# A nanobody against the helix-and-strand face of KhpA

The surface at issue is one face of KhpA, an RNA-binding protein from Bacillota, where helices lie beside an exposed strand and a short loop. The binder is a nanobody of 115 residues. The target sequence shown may be only one domain of the full protein.

Target, KhpA: MNEIVEYIAKVLVAKPEDVEVITEQNDGIVDIKLLVNSEDMGKVIGKQGKIANSIRSILKACAIKEQKKVNLVIDSK

Starting nanobody: QVQLQESGGGLVQAGGSLRLSCAVSGITVSGIEMYWYRQAPGKQRELVAIIYPSGKTYYADSAKGRFTISRDNTKNTVYLQMDNLKPEDTAVYYCNAQYGLDQYWGQGTQVTVSS

Here is the predicted structure of the unmutated complex.
Amino acid sequence: MNEIVEYIAKVLVAKPEDVEVITEQNDGIVDIKLLVNSEDMGKVIGKQGKIANSIRSILKACAIKEQKKVNLVIDSK
Amino acid sequence: QVQLQESGGGLVQAGGSLRLSCAVSGITVSGIEMYWYRQAPGKQRELVAIIYPSGKTYYADSAKGRFTISRDNTKNTVYLQMDNLKPEDTAVYYCNAQYGLDQYWGQGTQVTVSS
């Protein structure tokens, strides 16, 4: 799951070297934090939030398949 | 149960100011992304501003320099300060919480800016 988030973010941003995905898993809950350069926040959010919504939709499908609860927080460095 | 309640809308003259509030229950605003959107009649809903858990913010071009998103973690409330209002800012304003992988919406508050 974190690999999918990282791949998508690195494709979208101007500074892929600043992309960081932090994953923490406890009792079947996976907490994912996507950090990007502040200049790239708009690229990960997308027009009207559509890209962030798409990332969350993909993770929802992965969470169902793996039978885990997943959270995603997007933030800047 | 997650609930978002917007308030603070109203009628204001061009050049005026309003502060919108979004009172949130069922989740803690400091740990999630909080958004303001707006929708004018006959138009698609558009993003206005975001506040992230870090406290960093993002503004749409239409809002930059005029609008300020903020939050009060002790009141679990998010604000949108709108200054130098223009008639094109007339819309229903919605707050939105990104919690887990889901979105939660308030019912909206009407802002009307007269010329």

Residues are numbered sequentially along each chain as shown, not by an antibody scheme.

The target's face mixes two characters. Met41, Ile45 and Leu59 on its helices, with Ile29, Val70, Leu72 and Ile74 on its strands, offer greasy ground. Around them sit positive charges, at Arg56, Lys60 and Lys69, and one negative charge, at Asp75. A binder here has to cover the greasy parts while placing its own charges with care.

The starting nanobody spreads three loops and part of its framework over this face. In CDR1, Glu33 forms a salt bridge with the target's Arg56, and its side chain also hydrogen-bonds to the backbone of Ile74. In CDR2, Ile50 rests against the target's Ile45, Tyr52 covers Met41, Ile74 and Asp75, and Ser54 hydrogen-bonds to Asp75. In CDR3, Leu101 sits among Arg56, Leu59, Lys60, Val70 and Asn71, while Asp102 pairs with Lys60.

Every structure here is computed, and so is every verdict on binding, which rests on how well the predicted interface scores; nothing has been measured. Each trial is judged against the parent sequence, the best design up to that point, and its changes are kept only if it is predicted to bind better.

## Trial 1: Tyr58→Leu and Gly100→Leu

This trial makes two changes, Tyr58→Leu in CDR2 and Gly100→Leu in CDR3. Together they are predicted to bind better than the starting nanobody, so both pass into the parent sequence.

Tyr58 lies against the target's Gly42; the leucine that replaces it reaches Met41 instead. Gly100 has no side chain to offer, only a backbone-to-backbone hydrogen bond with the target's Leu72. Leu100 covers Ile29, and its backbone now hydrogen-bonds to Asn71. The likely gain is greasy contact with a greasy residue, at one position or both, but the trial cannot divide the credit between them.

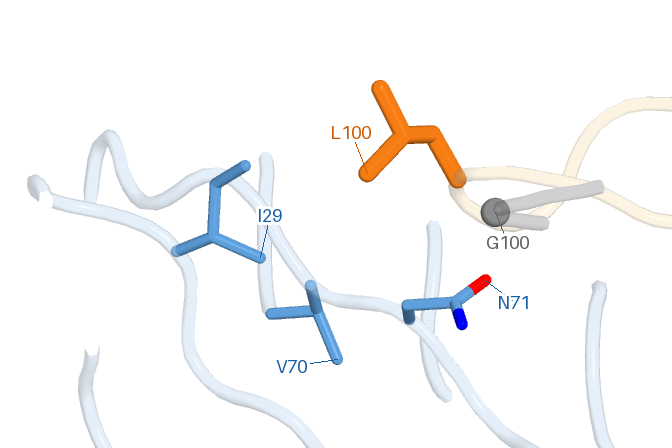
Close-up of Gly100→Leu, with the old side chain in gray, the new one in orange and the target's Ile29, Val70 and Asn71 in blue. Only one of the repeated predictions is pictured each time, with dashes for its possible hydrogen bonds; a bond that most other predictions lack is treated as absent in the text.

## Trial 2: Ile32→Gln and Glu33→Tyr

Here two neighbors in CDR1 change, Ile32→Gln and Glu33→Tyr. The pair is expected to hurt binding badly, and the parent sequence stays as it is.

In the parent, Ile32 only grazes the target's Asn71. Glu33 does far more: it holds the salt bridge with Arg56, hydrogen-bonds through its side chain to the backbone of Ile74, and lies against Ile74 as well. With both changes in place, the model finds no dependable placement for the binder, so there are no new contacts to read. Tyrosine carries no negative charge to answer Arg56, which probably matters, though the trial does not separate the two changes.

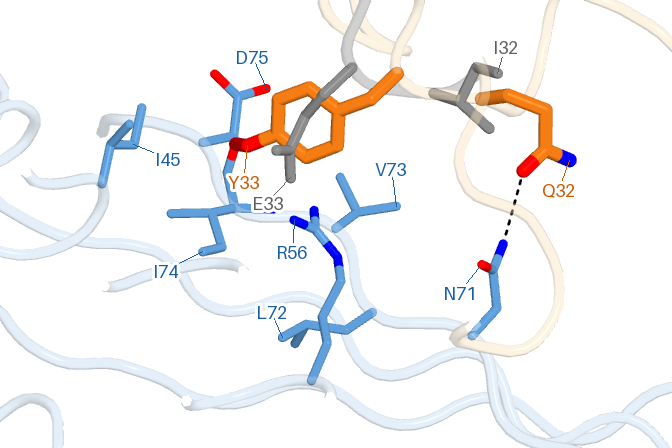
Close-up of Glu33→Tyr and Ile32→Gln, facing the target's Arg56, Asn71 and Ile74.

## Trial 3: Leu100→Arg

A single change, Leu100→Arg, puts a long, positively charged side chain in CDR3. Predicted affinity decreases, and leucine stays at 100.

The backbone hydrogen bond from position 100 to the target's Asn71 survives. What goes is the side chain's cover over Ile29, and the arginine ends up near Lys69, which is also positive. Nearby, the binder's Tyr99 loses its contact with Asn71. Repulsion between two positive charges, on top of the lost greasy contact, is a reasonable explanation.

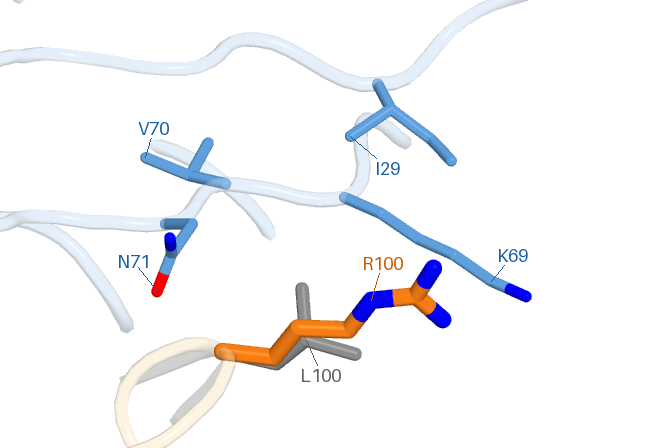
Close-up of Leu100→Arg, near the target's Ile29, Lys69 and Asn71.

## Trial 4: Tyr52→Arg and Leu100→Met

The next trial joins Tyr52→Arg in CDR2 to Leu100→Met in CDR3. It is predicted to bind far worse than the parent sequence, and neither change is kept.

Before the change, Tyr52 spreads over the target's Met41, Ile45 and Asp75, and Leu100 covers Ile29. Afterward the predicted complex is too uncertain to give reliable contacts. Arginine is a poor match for the greasy pair Met41 and Ile45, while methionine is still a greasy side chain, so the arginine is the likelier culprit. That remains a guess, because the two are tried only together.

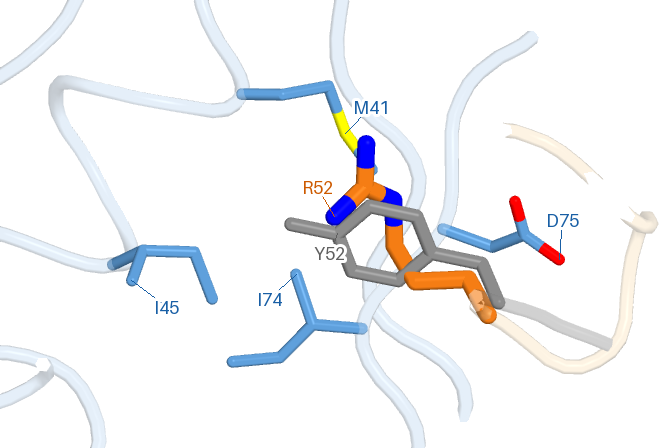
Close-up of Tyr52→Arg, laid onto the earlier design's pose, beside the target's Met41, Ile45, Ile74 and Asp75.

## Trial 5: Ser54→Asp and Leu100→Asn

Ser54→Asp in CDR2 is paired with Leu100→Asn in CDR3. Predicted affinity is much lower, leaving the parent sequence unchanged.

Ser54 meets the target's Asp75 twice, through a backbone hydrogen bond and through one from its side chain. Leu100 again supplies the cover over Ile29. The variant has no trustworthy pose, so the fate of these contacts is unknown. An aspartate at 54 would bring a negative charge toward the negative Asp75, and asparagine is a polar stand-in for a greasy leucine; either could do harm, and the trial does not say which does.

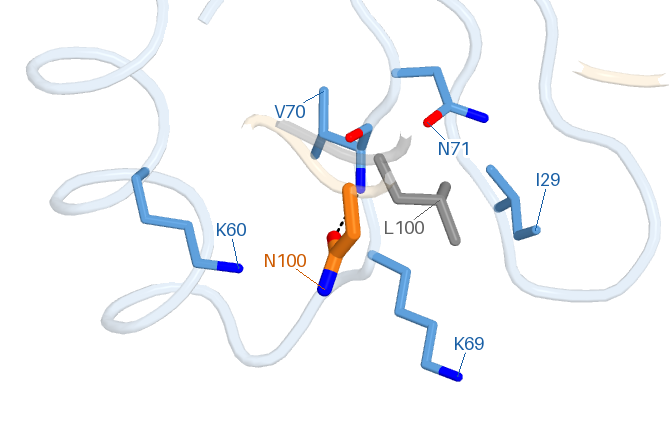
Close-up of Leu100→Asn, near the target's Ile29, Lys69 and Asn71.

## Trial 6: Tyr35→Phe and Leu101→Pro

Trial 6 changes Tyr35→Phe in CDR1 and Leu101→Pro in CDR3. The combination is expected to hurt binding severely, so Tyr35 and Leu101 both remain.

Tyr35 comes only lightly near the target's Ile45, Ala52 and Arg56. Leu101 is much more deeply engaged, touching Arg56, Leu59, Lys60 and Val70. Once again the model cannot settle the variant on the target. Proline is rigid and may disturb the loop that presents position 101, but the trial does not isolate it from the change at 35.

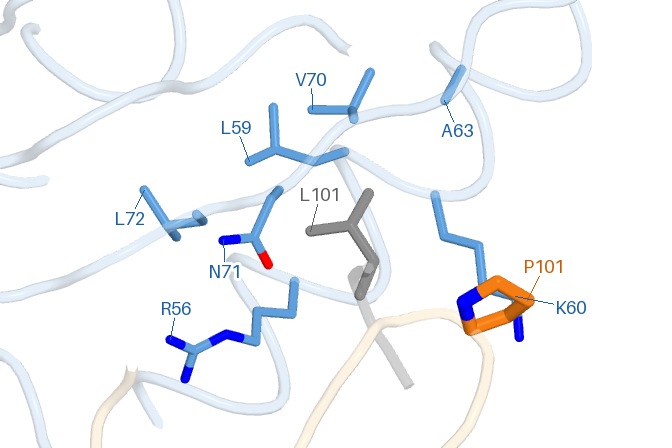
Close-up of Leu101→Pro, laid onto the earlier design's pose, among the target's Arg56, Leu59, Lys60 and Val70.

## Trial 7: Leu101→Trp

Now position 101 changes alone, Leu101→Trp. Even with a side chain that is still largely greasy, the variant is predicted to bind far worse, and the leucine stays.

This time the contacts can be read. The tryptophan leaves Arg56, Leu59 and Val70 and lies instead against the target's Lys60, Ala63, Ile64, Lys68 and Lys69. The disturbance spreads: the binder's Leu58 loses Met41, Leu100 loses Ile29, and Asp102 loses its salt bridge with Lys60. New contacts from Glu33 to Val73 and from Pro53 to Asp75 do not make up for this. Tryptophan is probably too large for the space leucine fills.

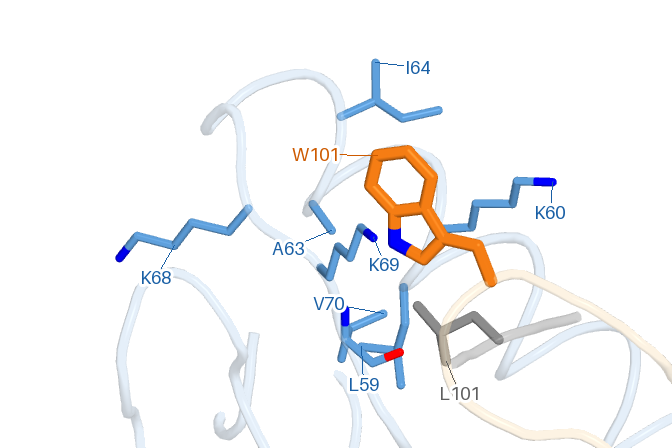
Close-up of Leu101→Trp, near the target's Leu59, Lys60, Ala63, Ile64 and Lys69.

## Trial 8: Gln98→Phe

Gln98→Phe swaps a polar side chain in CDR3 for an aromatic one. Predicted affinity increases, and Phe98 joins the parent sequence.

Both side chains rest against the same target residue, Arg56. An aromatic ring can sit favorably against a positively charged arginine, which may be why phenylalanine is preferred. Other contacts shift too. The binder's Leu100 gains a backbone hydrogen bond to Lys60 and touches Lys69, and Pro53 reaches Asp75, while Tyr99 loses Asn71.

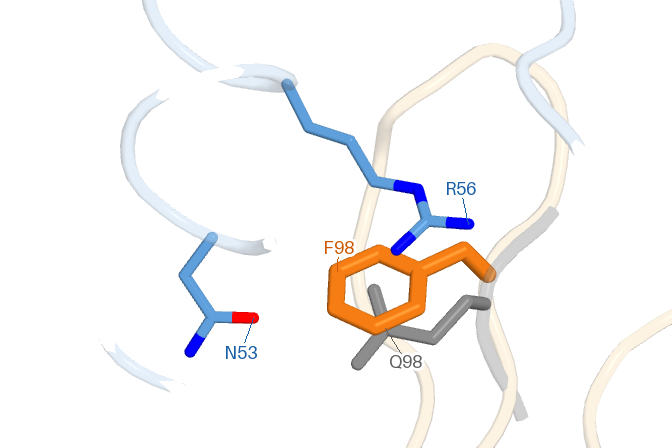
Close-up of Gln98→Phe, beside the target's Arg56 and Asn53.

## Trial 9: Leu101→Lys

Position 101 is tested again with Leu101→Lys, which trades a greasy side chain for a positive one. It is predicted to bind far worse, and the parent sequence keeps its leucine.

In this parent, Leu101 touches the target's Arg56, Leu59, Lys60, Val70, Asn71 and Leu72. Lys101 keeps only Lys60, a residue of its own charge. Leu100 also loses Ile29, Lys69 and its backbone hydrogen bond to Lys60, though Phe98 picks up Asn53. A positive charge seems a poor fit for a spot that is greasy at its center and positive at its edge.

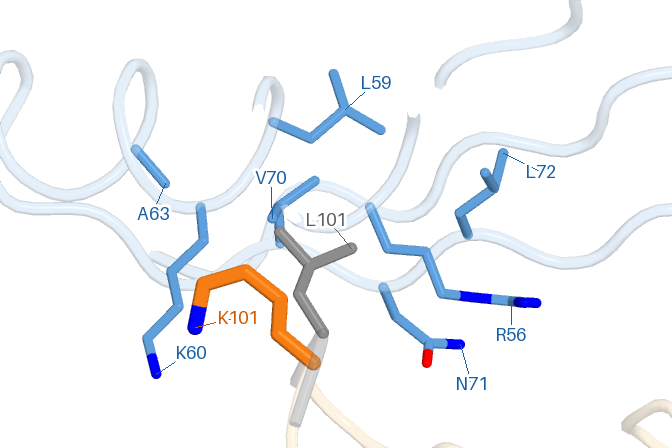
Close-up of Leu101→Lys, among the target's Arg56, Leu59, Lys60, Val70 and Leu72.

## Trial 10: Leu100→Asp

Leu100→Asp places a negative charge near the target's lysines. Even so, predicted affinity falls sharply, and the change is dropped.

On paper the aspartate does a good deal. It forms a salt bridge with Lys60, its side chain hydrogen-bonds to the backbone of Val70, and the backbone hydrogen bonds to Lys60 and Asn71 persist. What it gives up is Ile29, and Leu101 loses Leu72 as well. Losing greasy contact probably costs something, yet these contacts alone do not account for so large a drop.

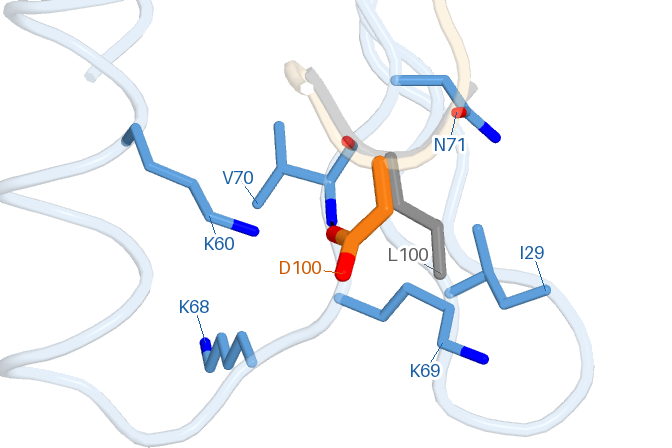
Close-up of Leu100→Asp, near the target's Ile29, Lys60, Lys69 and Val70.

## Trial 11: Gly31→Ala and Leu58→Thr

Two modest changes come together here, Gly31→Ala in CDR1 and Leu58→Thr in CDR2. Predicted affinity is about the same as the parent's, so neither is adopted.

Residue 31 sits at the edge of the interface, just within reach of the target's Val73, and alanine leaves it there. Threonine has a weaker hold on Met41 than leucine does. Tyr52 loses Ile74 and Leu101 loses Leu72, without a visible penalty. The simplest reading is that neither position carries much of the predicted binding, although opposing effects could cancel.

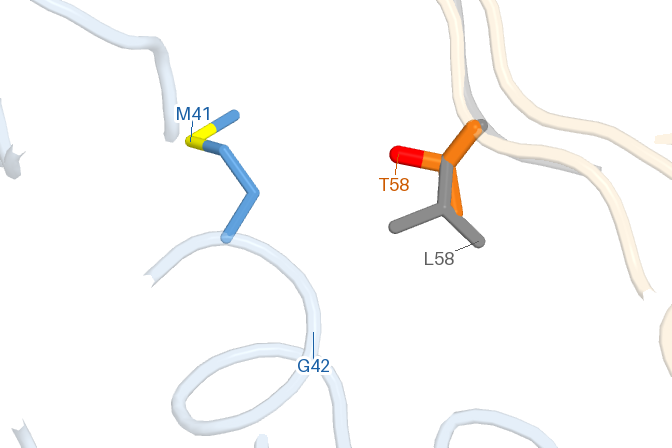
Close-up of Leu58→Thr, beside the target's Met41 and Gly42.

## Trial 12: Leu58→Trp

Leu58→Trp tests a much larger side chain at the same CDR2 position. Predicted binding is essentially unchanged, and leucine stays.

The tryptophan finds no lasting contact with the target, so Met41 is lost, and Tyr52 again gives up Ile74. That so little follows suggests that the contact between Leu58 and Met41 contributes only modestly.

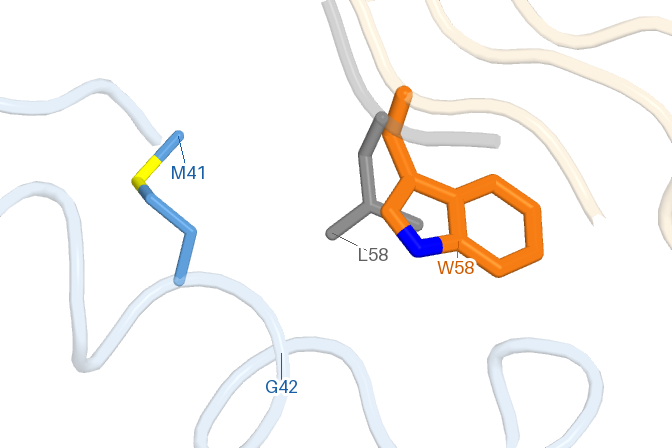
Close-up of Leu58→Trp, near the target's Met41 and Gly42.

## Trial 13: Tyr99→Thr

In CDR3, Tyr99→Thr removes an aromatic ring. The variant is predicted to bind far worse, and Tyr99 remains.

This is more than the contacts would suggest, since Tyr99 only skims the target's Ile29 and Asn71. The model gives no reliable pose for the variant, so its contacts offer no explanation. Tyr99 may help to hold the shape of CDR3, but that is conjecture.

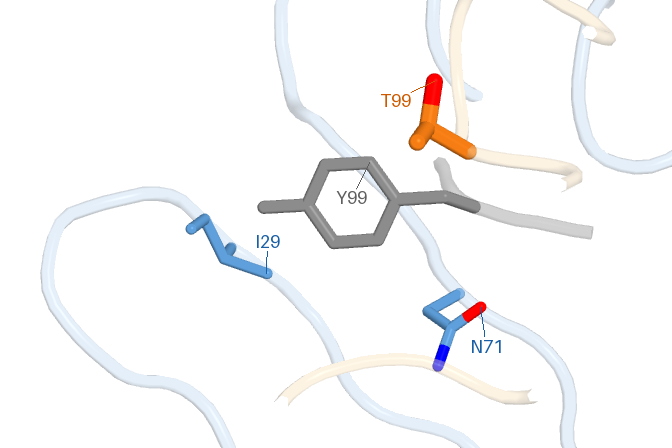
Close-up of Tyr99→Thr, near the target's Ile29 and Asn71.

## Trial 14: Gly31→Asn

Gly31→Asn gives the edge of CDR1 a polar side chain. It leaves predicted affinity about where it was, and the parent sequence does not change.

Asn31 stays as marginal to the target's Val73 as the glycine is. The one listed gain, Phe98 touching Asn53, brings no clear benefit. A side chain that meets almost nothing can be expected to change little.

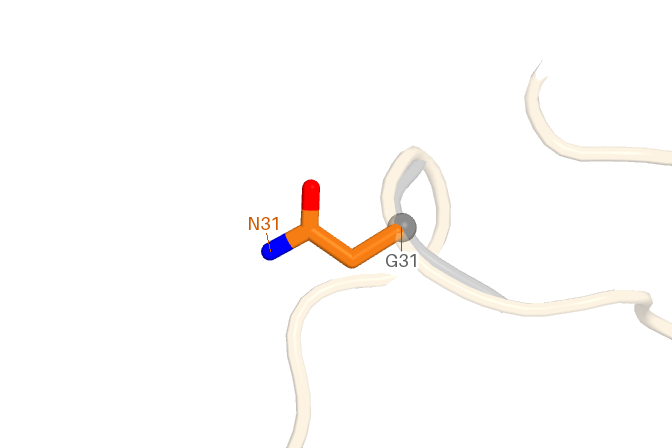
Close-up of Gly31→Asn, where no target residue is close enough to be drawn.

## Trial 15: Tyr52→Lys

Position 52 changes alone in Tyr52→Lys, which replaces an aromatic ring with a flexible, positive chain. Predicted affinity is lower, and the tyrosine is retained.

Tyr52 covers the target's Met41, Ile45, Ile74 and Asp75. The lysine keeps Ile74 and Asp75 and adds a side-chain hydrogen bond to the backbone of Ile74, but it abandons Met41 and Ile45. Around it, Ser54 loses its backbone hydrogen bond to Asp75 and Pro53 loses its contact there. The added hydrogen bond apparently does not repay the lost greasy cover.

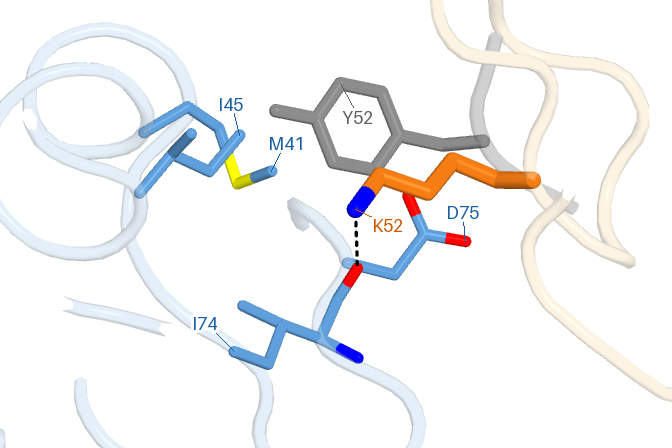
Close-up of Tyr52→Lys, beside the target's Met41, Ile45, Ile74 and Asp75.

## Trial 16: Tyr52→Phe

Tyr52→Phe keeps the ring and removes only its hydroxyl group. This variant is predicted to bind better, and Phe52 enters the parent sequence.

The ring touches the same four target residues as before: Met41, Ile45, Ile74 and Asp75. The contacts therefore do not show where the gain comes from. One plausible reason is that tyrosine's hydroxyl makes no listed hydrogen bond here, so a less polar ring suits the greasy surroundings better.

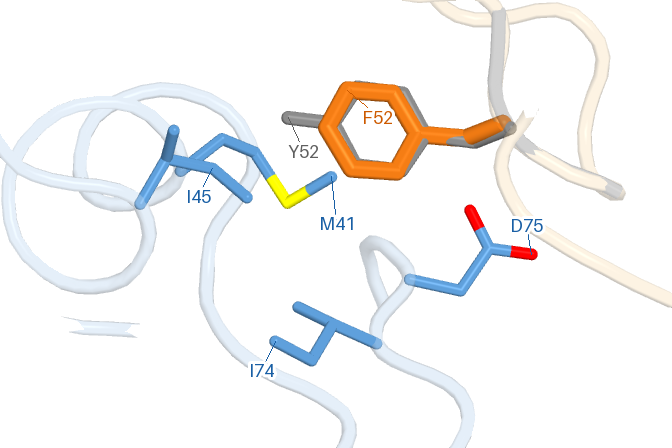
Close-up of Tyr52→Phe, over the target's Met41, Ile45, Ile74 and Asp75.

## The final design

The best design is the one from Trial 16. It differs from the starting nanobody by Tyr52→Phe, Tyr58→Leu, Gln98→Phe and Gly100→Leu. It is predicted to bind far better than the start, with a confidently modelled interface, though whether it binds in reality is unknown.

Final nanobody: QVQLQESGGGLVQAGGSLRLSCAVSGITVSGIEMYWYRQAPGKQRELVAIIFPSGKTLYADSAKGRFTISRDNTKNTVYLQMDNLKPEDTAVYYCNAFYLLDQYWGQGTQVTVSS

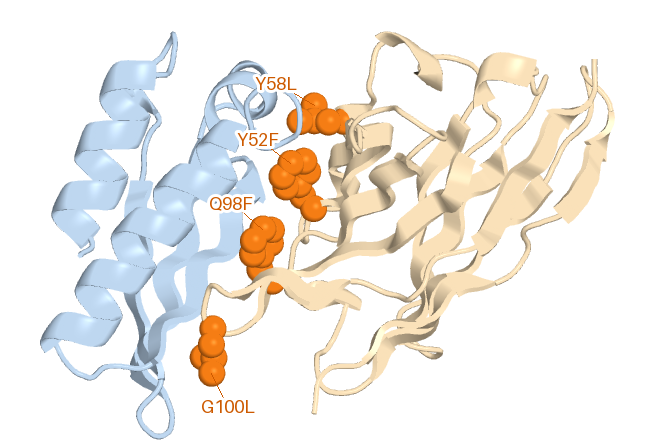
The whole final complex, with the target in pale blue, the binder in pale orange and the side chains that differ from the start as orange spheres.

## What this target wants from a binder

The predictions favor a greasy center with well-placed charges around it. Binder position 101 is the most exacting: leucine fits among the target's Arg56, Leu59, Lys60 and Val70, while tryptophan and lysine each cost a great deal, and proline fails in a pair. Position 52 wants a flat aromatic ring over Met41 and Ile45, with phenylalanine favored over tyrosine and lysine disfavored; arginine fares badly too, but only alongside another change.

Position 100 favors leucine, which covers Ile29. Arginine and aspartate both lose that contact and are predicted to bind worse, so a new salt bridge is no substitute. At 98, phenylalanine against Arg56 is preferred to glutamine. Tyr99 is best left alone, even though its contacts do not show why.

The negative charges at Glu33 and Asp102 answer the target's Arg56 and Lys60 and look worth keeping, though neither is tested by itself. Positions 31 and 58 appear forgiving, and offer room for changes made for other reasons. Above all, the predictions advise against placing positive charge beside the target's lysines, or trading greasy cover for polar contacts.